# Tuning an antibody Fv against a Cro/CI family regulator

The starting design is an antibody Fv modelled against a largely helical, proline-rich patch of a Cro/CI family transcriptional regulator. Every structure and binding effect described here is predicted by computation, not measured.

Target sequence: MDLRTYLDAERGRLVKLAAAIGAHASDLSAWANKKRPVPIPFGWPIERETDGQVRRVDLFSADVIPDIWPELAQRKETA

Starting design: VH: QVQLQQSGPDVVRPGVSVKISCKGSGYTFTRYLMHWVKQSHAKSLEWIGVIRPRDGKTKYNQKFKGKAAITVDKSSSTAYLELARLTSEDSAIYYCASINLKDFEVYWGQGTSVTVSS VL: DIVLTQSPATLSVTPGDSVSLSCRASQTIGMYLHWYQQKSHESPRLLIKYARMLASGIPSRFSGSGSGTDFTLSINSVETEDFGMYFCQQSQNRPWTFGAGTKLELK

Backbone model:
Amino acid sequence: MDLRTYLDAERGRLVKLAAAIGAHASDLSAWANKKRPVPIPFGWPIERETDGQVRRVDLFSADVIPDIWPELAQRKETA
Amino acid sequence: QVQLQQSGPDVVRPGVSVKISCKGSGYTFTRYLMHWVKQSHAKSLEWIGVIRPRDGKTKYNQKFKGKAAITVDKSSSTAYLELARLTSEDSAIYYCASINLKDFEVYWGQGTSVTVSS
Amino acid sequence: DIVLTQSPATLSVTPGDSVSLSCRASQTIGMYLHWYQQKSHESPRLLIKYARMLASGIPSRFSGSGSGTDFTLSINSVETEDFGMYFCQQSQNRPWTFGAGTKLELK
Repeated sequence: MDLRTYLDAERGRLVKLAAAIGAHASDLSAWANKKRPVPIPFGWPIERETDGQVRRVDLFSADVIPDIWPELAQRKETA
Repeated sequence: QVQLQQSGPDVVRPGVSVKISCKGSGYTFTRYLMHWVKQSHAKSLEWIGVIRPRDGKTKYNQKFKGKAAITVDKSSSTAYLELARLTSEDSAIYYCASINLKDFEVYWGQGTSVTVSS
Repeated sequence: DIVLTQSPATLSVTPGDSVSLSCRASQTIGMYLHWYQQKSHESPRLLIKYARMLASGIPSRFSGSGSGTDFTLSINSVETEDFGMYFCQQSQNRPWTFGAGTKLELK
């Protein structure tokens, strides 16, 4: 699911996820609202801390996934 | 121990081509992208391009299109930079660098000096 | 192409001094700025990645700060082994580009 949908599904997720990944809540909100792209270093931490509900292929475009996570390019093509 | 071993220095005449090798060891070669960088002076660094070893897909700095060709042999964990129609402006040190973007881990080769002289 | 402007071009210091090196980008690059050290006759060595993250094996006297267009590399209490060239490099856009460097030298 996309990041905004995940955060809106339950109160307090913004603060909890931001703390778990080592980001400011304001930055996480900006990423969720697509005001700024998710930085590469936060890609896997977001997927891990959401238990796979928000995946890196949900956070980054198909253009960049093969260059950052070569092992994931085939999964994106099947989605 | 991660190592990128580049081929030795080349002294060549103008108009010929040179092919530089970069052999990686001590890491999973296909999990990193292989970049090439030119250093014309001790302080001037230019990005040439990148190859994805798994499938050989390349992207180039427009400045080096038609000059540089990047290839890989993943069975030998070796990347290559070929420079065509050399001029004195191509005299430089050429580095390979193996980089993953997720963690920005960077391993550099030792550099290969190319000297173009008449 | 994104231009990275480093200042000063040369910085003369004594061991124990604390210094800051500047890198400014011609357009926003978010946190996609990396710092390298290069000593004479050596390959570049990554110091700081993604603006502020310390690379593996780098002493904690090195730190990075900034985002967007203005970035700083700080060295707290310079040691004799720190003299050499320092380059910033952006990975936001292709082609990747480097600054012209700052030379850190004794006195």

Residues are numbered sequentially along each chain, not by an antibody scheme. Light-chain M31, Y32, Y50 and M53 cover the target's P39 to P41. Heavy-chain L33, R52, L101 and K102 meet the target's P66 to W69, where target D67 forms salt bridges with heavy-chain R52 and light-chain R94. Each step mutates the incumbent, the best design so far.

## Step 1: light-chain Y32F/M53I

Light-chain Y32, in CDR-L1, lies against target I40 and hydrogen-bonds to its backbone, while light-chain M53, in CDR-L2, rests on target P41. What happens with Y32F/M53I?

The modelled interface deteriorates sharply, and the starting design stays. The variant cannot be placed reliably. Phenylalanine lacks the hydrogen-bonding hydroxyl, a plausible cause, but M53I may share the blame.

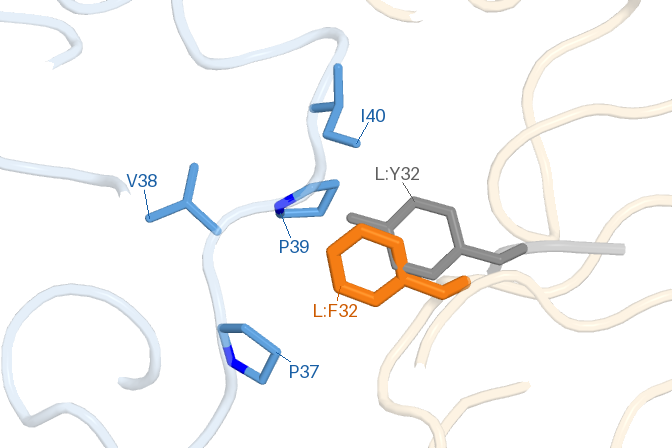
Light-chain Y32F, with the old side chain gray, the new one orange, and target P37, V38, P39 and I40 blue. Only one of the repeated predictions is pictured each time, with dashes for its possible hydrogen bonds; the discussion ignores those that don't recur across predictions.

## Step 2: heavy-chain N100R

Heavy-chain N100, in CDR-H3, has no lasting contact with the target. Does N100R make a difference?

It outperforms the start by a wide margin in silico and becomes the incumbent. The arginine makes no lasting contact either, but heavy-chain K102 gains a salt bridge to target E71. The benefit may be indirect, through the way the loop sits.

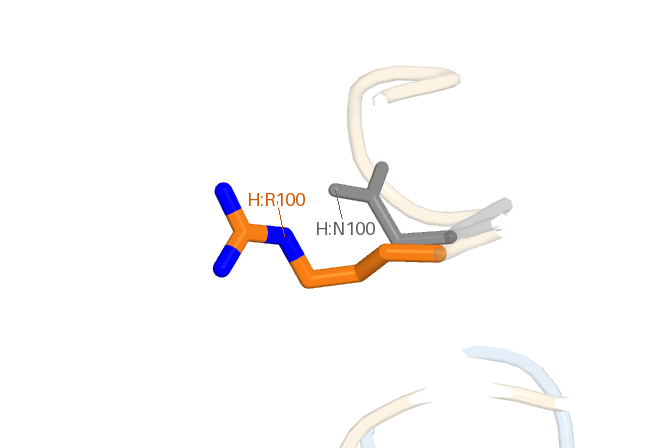
Heavy-chain N100R, with no target residue near enough to draw.

## Step 3: heavy-chain T30V with light-chain Y32K

Heavy-chain T30, in CDR-H1, grazes target P70, and light-chain Y32 holds target I40. How does T30V/Y32K fare?

The pair is predicted to be very harmful and is dropped. No dependable binding arrangement emerges. A flexible, charged lysine probably replaces the tyrosine ring poorly, though the valine's effect cannot be separated out.

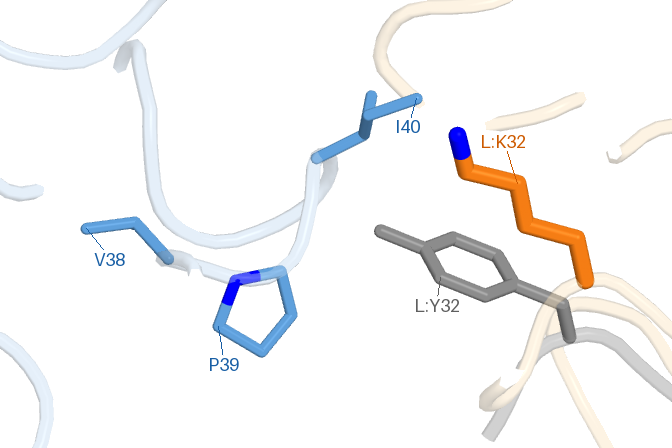
Light-chain Y32K beside target V38, P39 and I40.

## Step 4: light-chain Y32A

What if light-chain Y32, with its packing and hydrogen bond at target I40, is trimmed by Y32A alone?

The variant underperforms in silico, so the incumbent stands. Alanine keeps no consistent contact with the target, presumably because a methyl group can neither reach as far as the ring nor form its hydrogen bond.

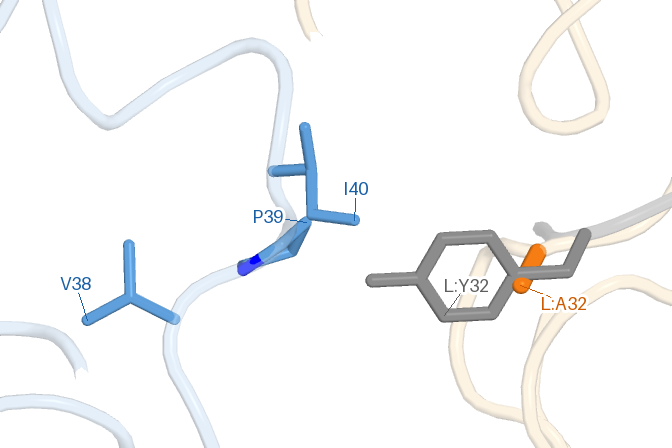
Light-chain Y32A with target V38, P39 and I40.

## Step 5: heavy-chain L101R with light-chain Y32M

Heavy-chain L101, in CDR-H3, nestles against target D67 and I68, while light-chain Y32 engages target I40. What follows from L101R/Y32M?

The modelled interface deteriorates badly, and neither mutation is kept. The Fv's placement becomes uncertain. Arginine could in principle pair with target D67, but it may fit poorly in the leucine's space, and methionine lacks tyrosine's hydroxyl. Either could be responsible.

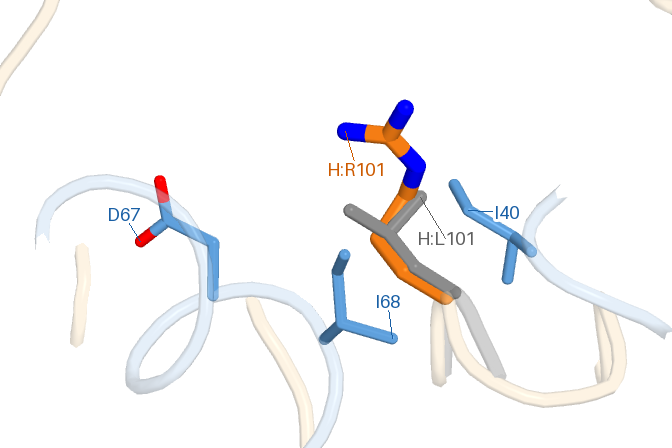
Heavy-chain L101R laid onto the earlier design's pose, with target I40, D67 and I68.

## Step 6: heavy-chain R31S with light-chain Y32R

Heavy-chain R31, in CDR-H1, brushes target P70 and E71, and light-chain Y32 bonds to the backbone of target I40. How does R31S/Y32R compare with the incumbent?

It underperforms severely in silico and is set aside. With no trustworthy model of the complex, there are no new contacts to read, and this step alone cannot apportion the loss.

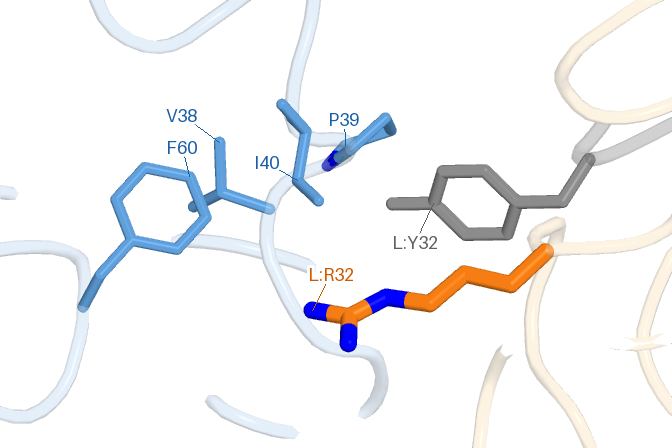
Light-chain Y32R near target V38, P39, I40 and F60.

## Step 7: light-chain Y32R

What does light-chain Y32R do by itself, replacing the tyrosine at target I40 while heavy-chain R31 stays?

It too is predicted to be very harmful and is discarded. Again the Fv finds no convincing position, so this mutation could account for the previous loss. A long, positively charged side chain probably suits this nonpolar spot poorly.

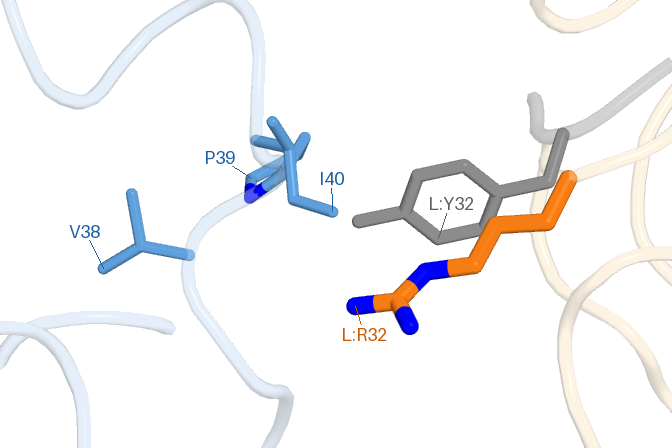
Light-chain Y32R alongside target V38, P39 and I40.

## Step 8: light-chain Y50L

Light-chain Y50, in CDR-L2, leans on target P41. What comes of Y50L, which puts an aliphatic side chain there?

The modelled interface deteriorates greatly, leaving the incumbent in place. Leucine still meets target P41, but light-chain M53 no longer does. Heavy-chain R54 also loses its packing against target Q74, and heavy-chain K102 its salt bridge to target E71. Aromatic rings stack well on proline, and this one may help orient the whole Fv.

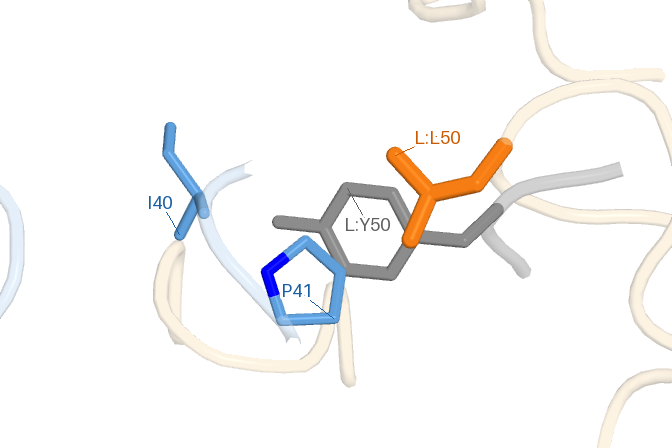
Light-chain Y50L with target I40 and P41.

## Step 9: light-chain M31F

In the incumbent, light-chain M31 of CDR-L1 spans target P39, P41 and F42. How does the aromatic ring of M31F do there?

It is predicted to be strongly harmful, and methionine stays. Phenylalanine retains only target P39, although light-chain Y50 gains contact with target I40. A flexible methionine likely follows this uneven surface better than a rigid ring can.

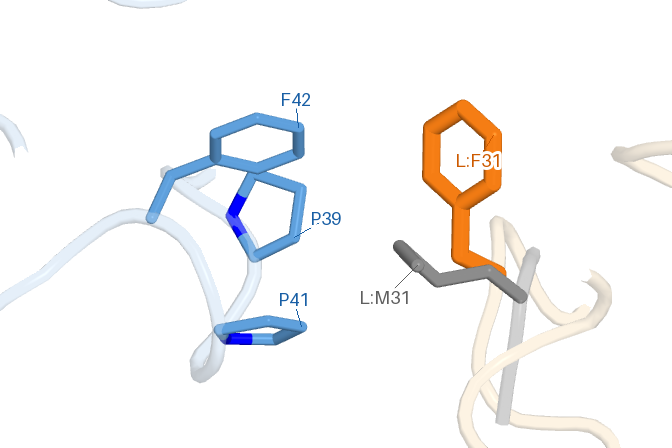
Light-chain M31F beside target P39, P41 and F42.

## Step 10: heavy-chain K102P

Heavy-chain K102, in CDR-H3, lies along target W69 and pairs with target E71. What is the effect of K102P?

The variant underperforms heavily in silico and is not kept. Its position on the target is unresolved. Proline removes the side chain's reach and charge and also restricts the backbone, so it may distort the loop.

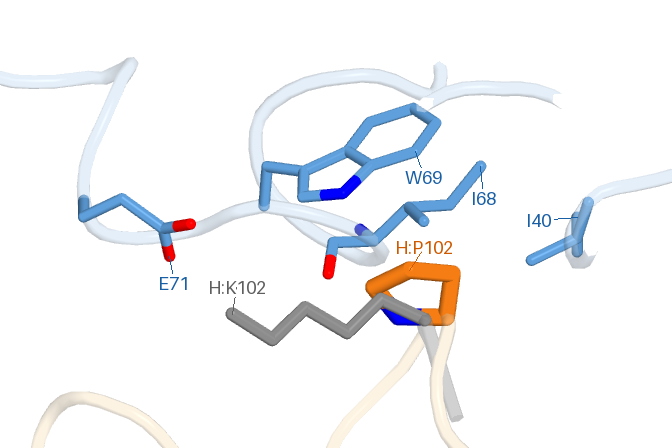
Heavy-chain K102P laid onto the earlier design's pose, with target I40, I68, W69 and E71.

## Step 11: heavy-chain L101H

Heavy-chain L101 sits against target D67 and I68. How does the interface respond to L101H?

The mutation is predicted to be harmful, so leucine remains. Histidine only skims target I40, D67 and I68, and the salt bridge from heavy-chain K102 to target E71 disappears. A flat, polar ring seems to fill this space less well than a hydrophobic leucine.

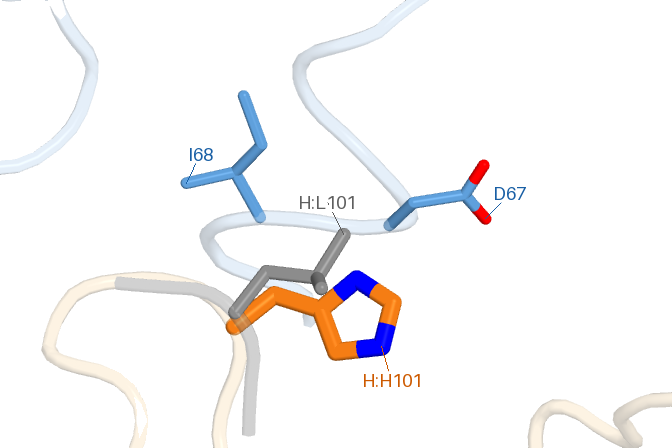
Heavy-chain L101H with target D67 and I68.

## Step 12: light-chain Y32F/Y50F

Light-chain Y32 hydrogen-bonds to target I40, and light-chain Y50 covers target P41. What happens when Y32F/Y50F keeps both rings and removes both hydroxyls?

The modelled interface deteriorates steeply, and both tyrosines stay. No reliable complex is obtained. As in step 1, the lost backbone hydrogen bond is a natural suspect, but neither step tests Y32F alone.

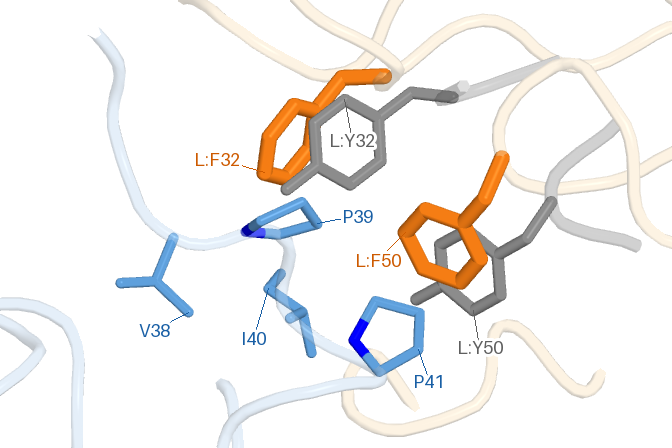
Light-chain Y32F/Y50F with target V38, P39, I40 and P41.

## Step 13: light-chain R52Y

Light-chain R52, in CDR-L2, makes only glancing contact with target G22 and F42. What does R52Y bring?

It is predicted to be helpful and joins heavy-chain N100R in the incumbent. Tyrosine touches the same residues just as lightly, so the contacts do not explain the gain. An uncharged ring may simply be a better neighbour for target F42.

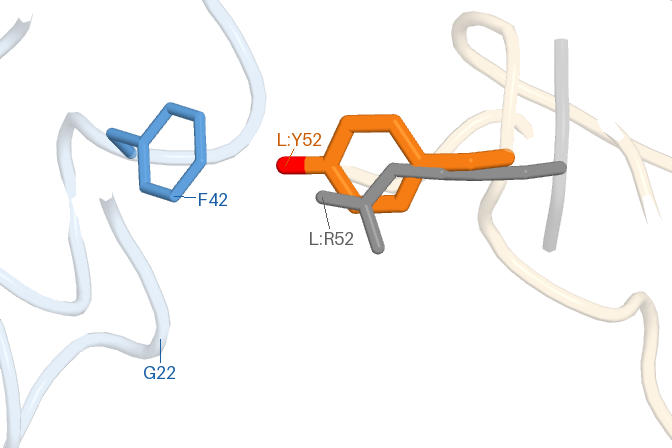
Light-chain R52Y near target G22 and F42.

## Step 14: light-chain Y50M

How does the design fare when Y50M replaces light-chain Y50, the ring against target P41, with a flexible chain?

It underperforms the incumbent in silico and is dropped. Methionine still reaches target P41, as leucine does in step 8, which suggests that hydrophobic contact alone cannot replace tyrosine's ring and hydroxyl.

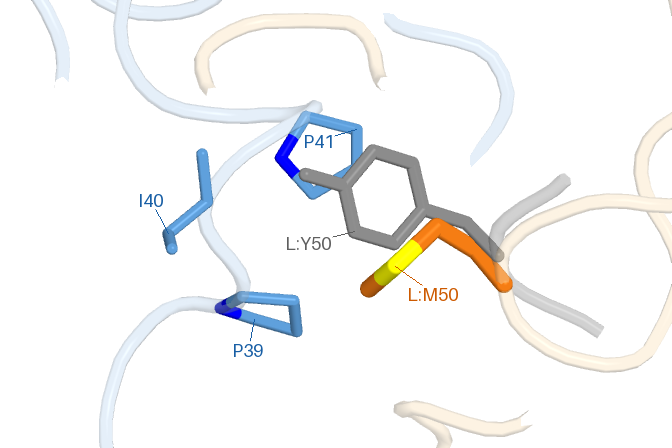
Light-chain Y50M beside target P39, I40 and P41.

## Step 15: heavy-chain R54S/K102E

Heavy-chain R54, in CDR-H2, contacts target P70 and Q74, hydrogen-bonding to the P70 backbone and to Q74. Heavy-chain K102 touches target W69 and forms a salt bridge with target E71. Where does R54S/K102E lead?

The modelled interface improves, and both mutations are carried forward. Serine only just reaches target Q74. Glutamate keeps the packing against target W69 and adds a hydrogen bond to it, but sits near the like charge of target E71. The new bond may offset that repulsion and the lost contacts, although neither mutation can be credited alone. The salt bridge gained in step 2 appears dispensable here.

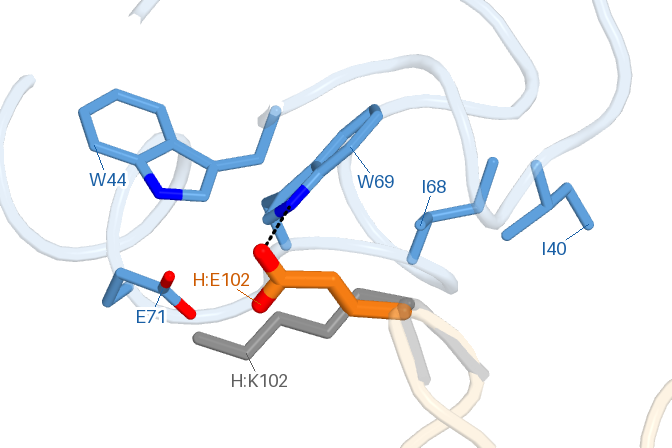
Heavy-chain K102E among target I40, W44, I68, W69 and E71.

## Step 16: heavy-chain D103T

Heavy-chain D103, in CDR-H3, has no persistent target contact. What results from removing its charge with D103T?

The mutation is predicted to be harmless but brings no clear gain, so the incumbent stays. Threonine likewise holds no contact, while heavy-chain R100 gains a salt bridge to target E71. Such a bridge may repay little more than the cost of shedding water.

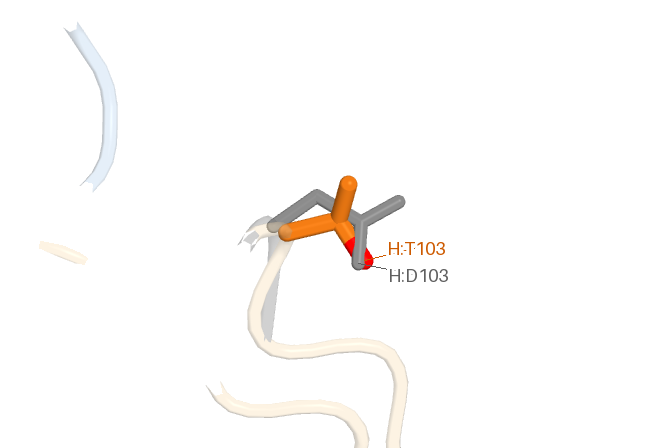
Heavy-chain D103T, with no target residue close enough to show.

## The resulting design

The best design combines heavy-chain R54S/N100R/K102E with light-chain R52Y. It far outperforms the start in silico, and its interface is predicted with confidence.

Final design: VH: QVQLQQSGPDVVRPGVSVKISCKGSGYTFTRYLMHWVKQSHAKSLEWIGVIRPSDGKTKYNQKFKGKAAITVDKSSSTAYLELARLTSEDSAIYYCASIRLEDFEVYWGQGTSVTVSS VL: DIVLTQSPATLSVTPGDSVSLSCRASQTIGMYLHWYQQKSHESPRLLIKYAYMLASGIPSRFSGSGSGTDFTLSINSVETEDFGMYFCQQSQNRPWTFGAGTKLELK

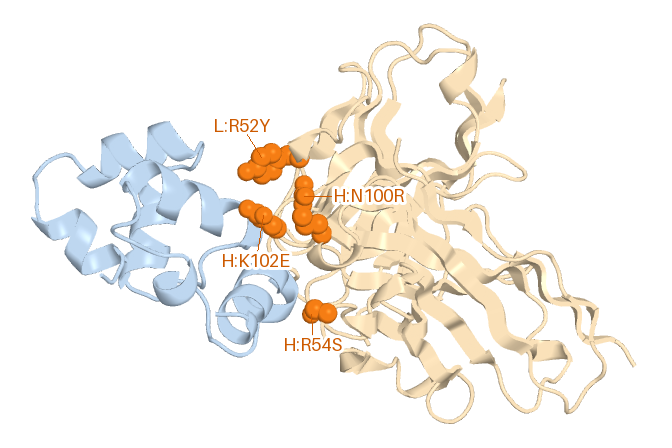
The whole final complex, with the target pale blue, the binder pale orange and side chains that differ from the start as orange spheres.

## What this target wants from a binder

Along target P39 to F42, the predictions favor nonpolar packing with a backbone hydrogen bond. In the light chain, that means tyrosine at position 32 to bond with target I40, tyrosine at 50 against target I40 and P41, and a pliable methionine at 31. Light-chain M53 also covers target P41 but is never varied alone.

Along target P66 to E71, they favor a hydrophobic leucine at heavy-chain 101 and a side chain at heavy-chain 102 that can lie against target W69, with glutamate preferred when accompanied by heavy-chain S54. Heavy-chain L33 and R52 meet target D67 through packing and a salt bridge respectively, though no alternatives are tried.

The predictions argue against replacing light-chain Y32 or Y50, and against phenylalanine at light-chain 31, histidine at heavy-chain 101 or proline at heavy-chain 102. They favor preserving the central packing and adjusting its surroundings, where arginine at heavy-chain 100 and tyrosine at light-chain 52 each help with little direct contact.